The chemical problem at this site is its mixed character: exposed aromatic side chains, which favor nonpolar partners, sit beside charged and polar groups that are costly to bury without a matching charge or hydrogen bond. The target is an immunoglobulin V-set domain-containing protein from carpet sharks (Orectolobiformes), and the binder is an antibody Fv.

Target: MAAGTALILNHLLLLLWIDQLQALSSKTLLMTGVRGGGVTFPGGPKRNPDSIEWTFRRTAGGDSTNICNWYRNNAVDCTAAYGRRVRLHLNGSLTIQDLRIADSGWYHITIVYGWFDFYKKNIRLQIRGE

Starting Fv: VH: QVQLQESGPGLVAPSQSLSITCTVSGFSVSKNAFNWVRQPPGKGLEWLGMISPDGRTLYNSALKSRLSISKDNSKSQVFLKMNSLHTDDTARYYCARDNIFYMDYWGQGTTLTVSS VL: DIVLTQSPASLSASVGETVTITCRASGNVFSRLAWYQQKQGKSPQLLVYYAKNLADGVPSRFSGSGSGTQYSLKINSLQPDDFGSYYCQHGSELYATFGGGTKLEIK

Numbering runs sequentially along each chain, with no antibody scheme. Binder residues are marked heavy or light. All structures and binding effects here are computed predictions, not measurements. Each mutant is built on the best design so far and compared with it.

## Mutant 1: heavy S52L, light R32G

Heavy S52 in CDR-H2 rests against target F116, and light R32 in CDR-L1 forms a salt bridge with target E53. Changing both is predicted to impair binding, so the starting design stays. The mutant has no reliable pose. Glycine cannot make the salt bridge and leucine may crowd F116, but either could be responsible.

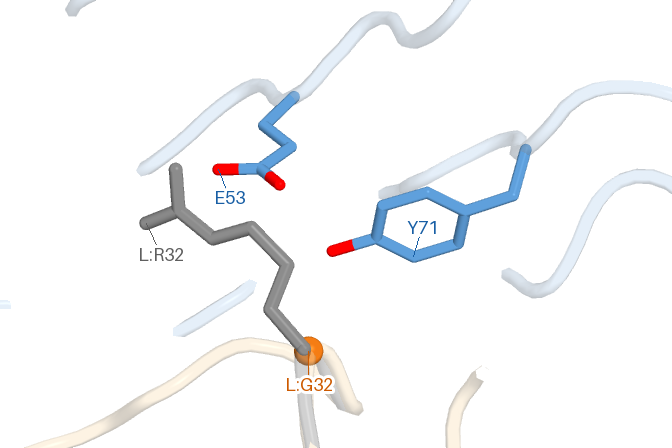
Light R32G overlaid on the earlier pose near target E53 and Y71, with the old side chain gray, the new one orange and target residues blue. In every panel, a dashed line is a polar contact in that particular model; only those that persist from model to model count as bonds in the text.

## Mutant 2: heavy R56Q, light S31P

Heavy R56 packs against target F116, while light S31 only grazes target Y71. The mutant is predicted to bind better, and both substitutions carry forward.

Heavy Q56 keeps the F116 contact, and light P31 lies against target N69 and Y71. Light N28 gains a hydrogen bond to target N66, although light F30 loses its packing on target T55 and its backbone hydrogen bond to Y71. Proline may supply nonpolar surface and stiffen CDR-L1, but its share cannot be separated from the glutamine's.

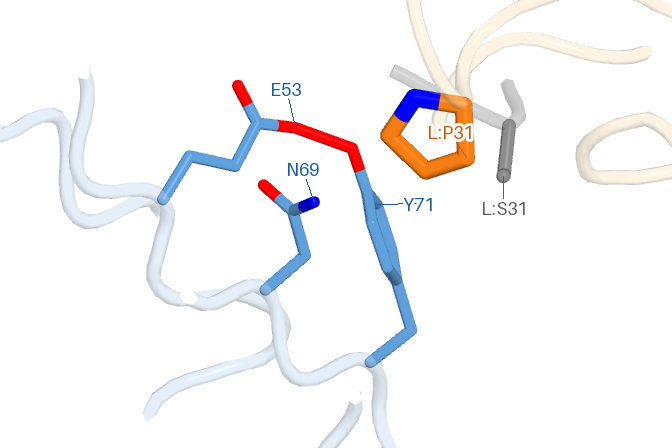
Light S31P beside target E53, N69 and Y71.

## Mutant 3: light S92G

Light S92 in CDR-L3 has no lasting contact with the target. Glycine here is a predicted gain and is kept. It makes no steady contact either, but light N28 now packs against target S64. The effect is probably indirect, perhaps through backbone freedom that lets neighboring loops settle.

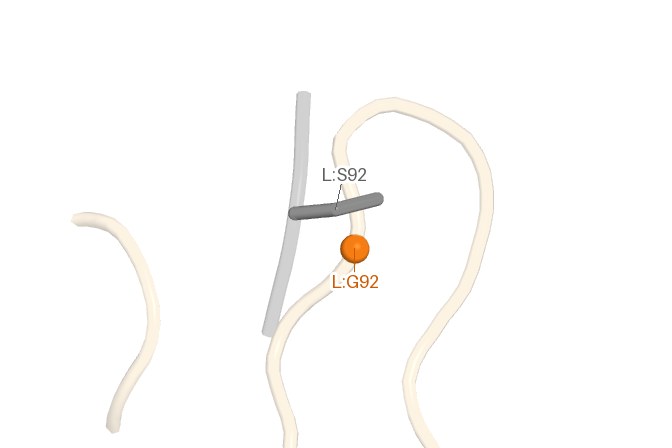
Light S92G, with no target residue near enough to draw.

## Mutant 4: heavy I100T

Heavy I100 in CDR-H3 leans on target D50 and W115. Threonine is expected to make a much weaker binder and is dropped. The complex can no longer be placed with confidence. Both residues are beta-branched, so the likely problem is trading nonpolar bulk for a hydroxyl beside the tryptophan.

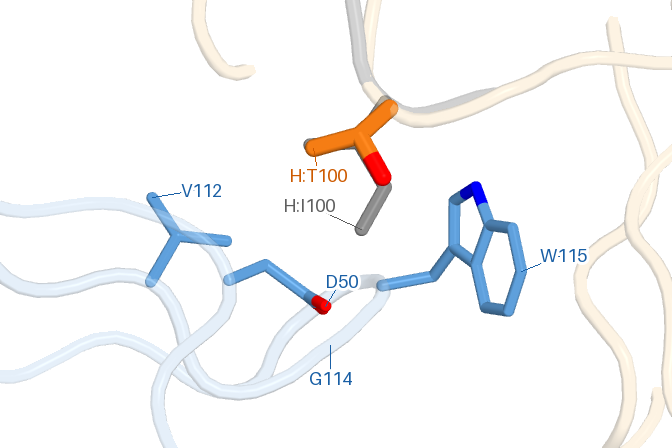
Heavy I100T overlaid on the earlier pose, with target D50, V112, G114 and W115.

## Mutant 5: heavy P53E

Heavy P53 in CDR-H2 also contacts target W115. Glutamate brings a large predicted loss, so proline stays. No dependable pose emerges, but a carboxylate is plausibly a poor neighbor for the indole face, and the loop also gives up proline's backbone constraint.

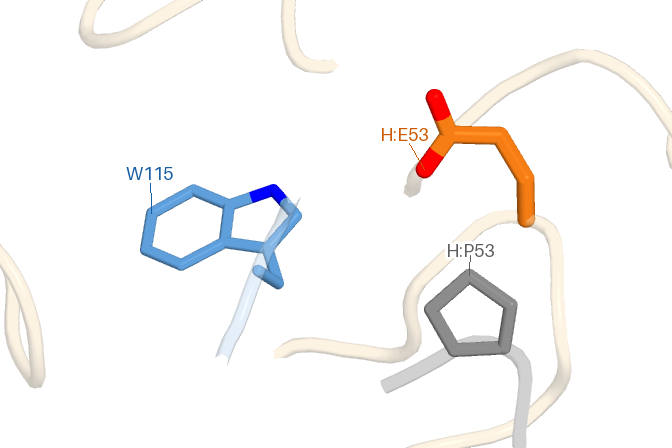
Heavy P53E next to target W115.

## Mutant 6: heavy D98E, light Y50V

Heavy D98 in CDR-H3 hydrogen-bonds to target W115, and light Y50 in CDR-L2 packs against target Y71. The pair is predicted to be very harmful and is discarded. The binding mode becomes uncertain. Glutamate's extra methylene could misplace the carboxylate, and valine may be too short to cover Y71, but neither is tested alone.

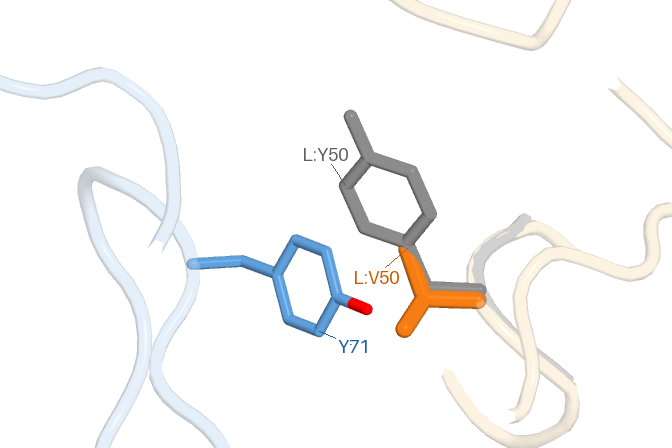
Light Y50V overlaid on the earlier pose beside target Y71.

## Mutant 7: light N53D

Light N53 in CDR-L2 currently just brushes target N74. The aspartate version is predicted to bind worse and is set aside.

Light D53 does hydrogen-bond to N74, and light Y50 gains a hydrogen bond to target D50. However, light N28 loses its hold on target S64, and light F30 comes off target N66. The new bonds may not repay those losses and the cost of desolvating a charge.

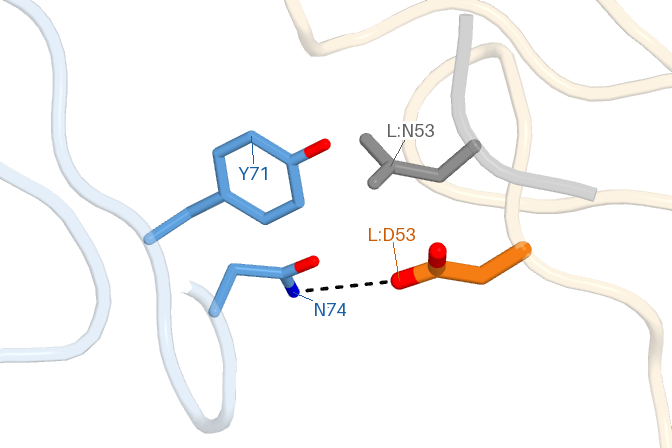
Light N53D with target Y71 and N74.

## Mutant 8: heavy L58A

Heavy L58 is another CDR-H2 residue against target F116. Shortening it is predicted to improve binding greatly, and this becomes the best design so far.

Alanine still touches F116. Heavy I100 now reaches target G114, light R32 packs on target Y71, and light N53 hydrogen-bonds to target N74, while the packing of light N28 on target S64 and light F30 on target N66 is lost. Changes across both chains suggest that leucine is too bulky and alanine lets the whole Fv seat differently.

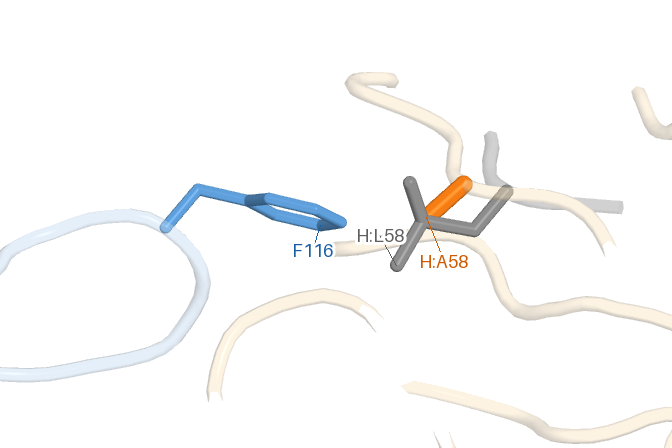
Heavy L58A against target F116.

## Mutant 9: light Y50G/L94I

Light Y50 lies against target Y71, and light L94 in CDR-L3 against target F116. This mutant is expected to be a far weaker binder, and neither substitution is kept.

Light I94 retains F116, but light G50 hardly reaches Y71. Light R32 also loses Y71, and light F30 shifts from target E53 and T55 to N69. Removing the tyrosine ring is the likelier cause, though the isoleucine may contribute.

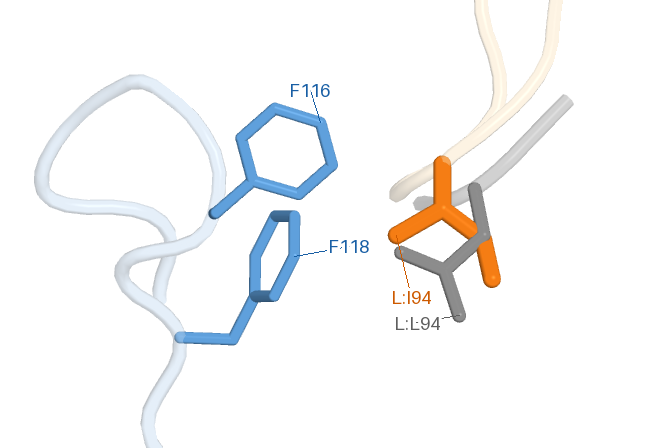
Light L94I near target F116 and F118.

## Mutant 10: light V29I/F30K/N53S/L94Y

Light V29 has no steady target contact. Light F30 packs on target E53 and T55, with a backbone hydrogen bond to Y71. Light N53 hydrogen-bonds to target N74, and light L94 touches target F116. Together the substitutions are predicted to be helpful, and all carry forward.

Light K30 keeps the packing and forms a salt bridge with E53, without the backbone bond. Light S53 preserves the N74 bond, light Y94 spans target F116 and F118, and light I29 stays off the target. Light N28 gains a bond to the target S64 backbone, while light R32 leaves Y71. Lysine beside an acid is an attractive explanation, but no substitution is isolated.

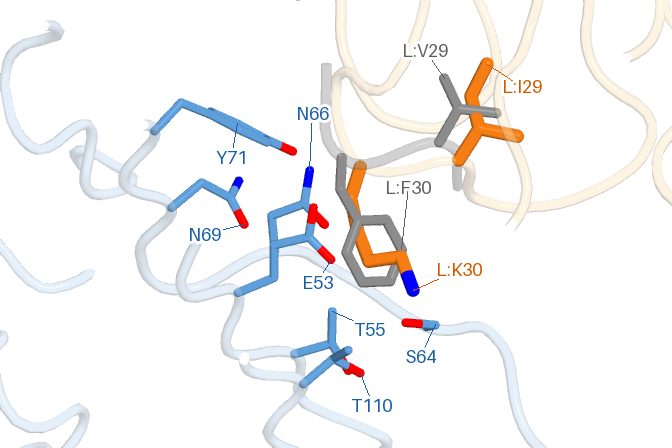
Light F30K and V29I, with target E53, T55, S64, N66, N69, Y71 and T110.

## Mutant 11: heavy A58L, light K30F/P31S/S53N

These substitutions restore starting residues. Heavy A58 touches target F116, light K30 pairs with target E53, light P31 packs on target N69 and Y71, and light S53 bonds to target N74. The combination is predicted to bind much worse and is rejected.

Heavy L58 and light F30 still pack, but the lysine's salt bridge is gone, and light S31 and N53 make only glancing contacts. Heavy F101 moves off target Y71 and onto F118, which light Y94 loses. The result fits the earlier predicted benefit of heavy A58, although the other reversions may matter too.

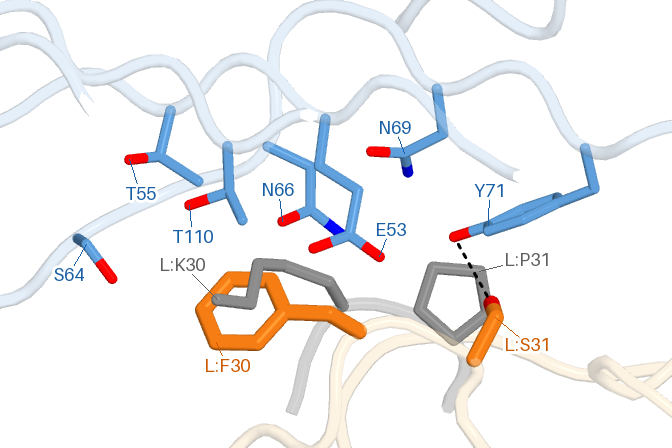
Light K30F and P31S, with target E53, T55, S64, N66, N69, Y71 and T110.

## Mutant 12: light Y94D

Light Y94 covers target F116 and F118. Aspartate is predicted to be harmless but no better, so tyrosine stays. Light D94 only skims F116, which suggests that the ring's contacts contribute little overall. It also argues against crediting tyrosine for the predicted gain in mutant 10.

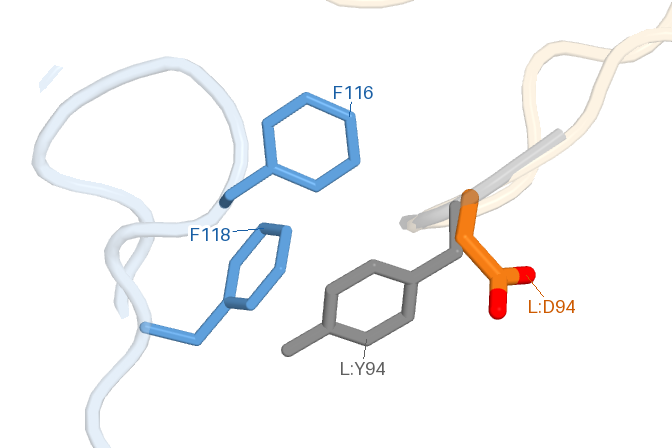
Light Y94D beside target F116 and F118.

## Mutant 13: heavy F101V, light Y50S/E93D/Y94F

Heavy F101 packs on target Y71 and V112, and light Y50 on Y71. Light E93 touches target F118 and forms a salt bridge with K120, while light Y94 contacts F116 and F118. The outcome is a large predicted loss, and nothing is retained.

There is no trustworthy pose to inspect. Stripping aromatic cover from Y71 is a plausible cause, and the shorter aspartate may miss K120. Light Y94F is the least suspect, since that position tolerates even aspartate.

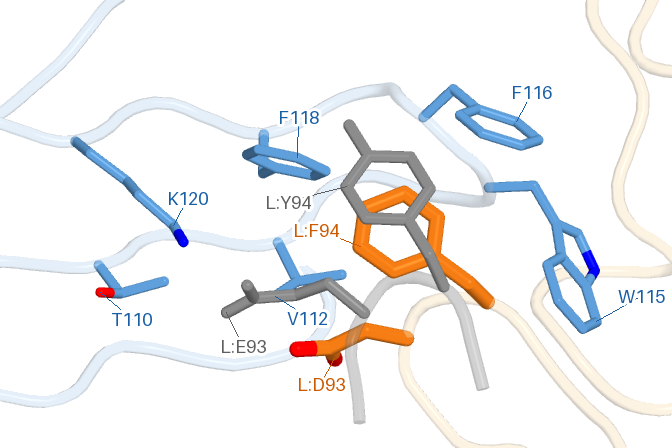
Light E93D and Y94F, with target T110, V112, W115, F116, F118 and K120.

## Mutant 14: light K30R

Light K30 packs on target E53 and T55 and pairs with the E53 carboxylate. Arginine leaves predicted binding about the same, so lysine remains. Light R30 reproduces those contacts, suggesting that either long, positive side chain serves.

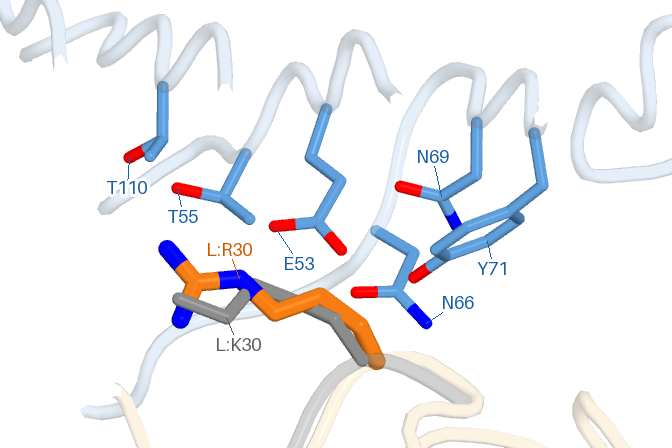
Light K30R with target E53, T55, N66, N69, Y71 and T110.

## What the target wants

The best design overall is mutant 10, carrying heavy R56Q/L58A and light V29I/F30K/S31P/N53S/S92G/L94Y. It has a confidently modelled interface and is predicted to bind far better than the start.

Final Fv: VH: QVQLQESGPGLVAPSQSLSITCTVSGFSVSKNAFNWVRQPPGKGLEWLGMISPDGQTAYNSALKSRLSISKDNSKSQVFLKMNSLHTDDTARYYCARDNIFYMDYWGQGTTLTVSS VL: DIVLTQSPASLSASVGETVTITCRASGNIKPRLAWYQQKQGKSPQLLVYYAKSLADGVPSRFSGSGSGTQYSLKINSLQPDDFGSYYCQHGGEYYATFGGGTKLEIK

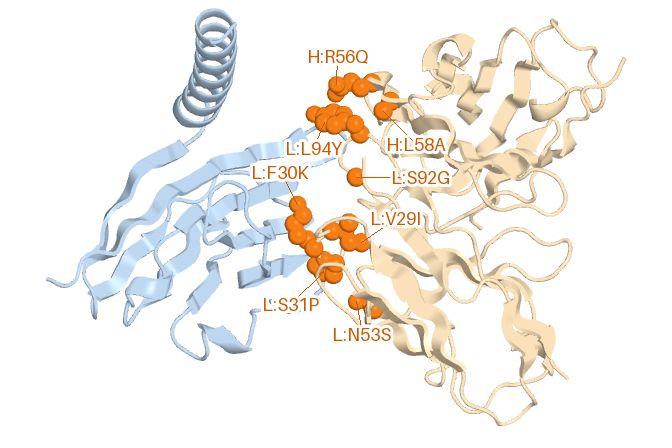
The final complex, with the target pale blue, the binder pale orange and side chains that differ from the start as orange spheres.

Around target W115, the predictions favor nonpolar packing from heavy P53 and I100, alongside heavy A33, M50 and the hydrogen bond from heavy D98. Against target F116, they favor a small residue at heavy 58.

Target Y71 appears to want rings: light P31, light Y50 and heavy F101, although these are only changed in combinations. Target E53 is matched by light R32 and either lysine or arginine at light 30, while target K120 pairs with light E93 and target D77 with light K52. Neutral polar residues at light 28 and 53 serve target S64, N66 and N74. Glycine is favored at light 92, and light 94 looks permissive.

The predictions argue against threonine at heavy 100, glutamate at heavy 53, leucine at heavy 58 and aspartate at light 53. Shrinking light Y50 also looks risky, since every mutant that does so is predicted to bind far worse.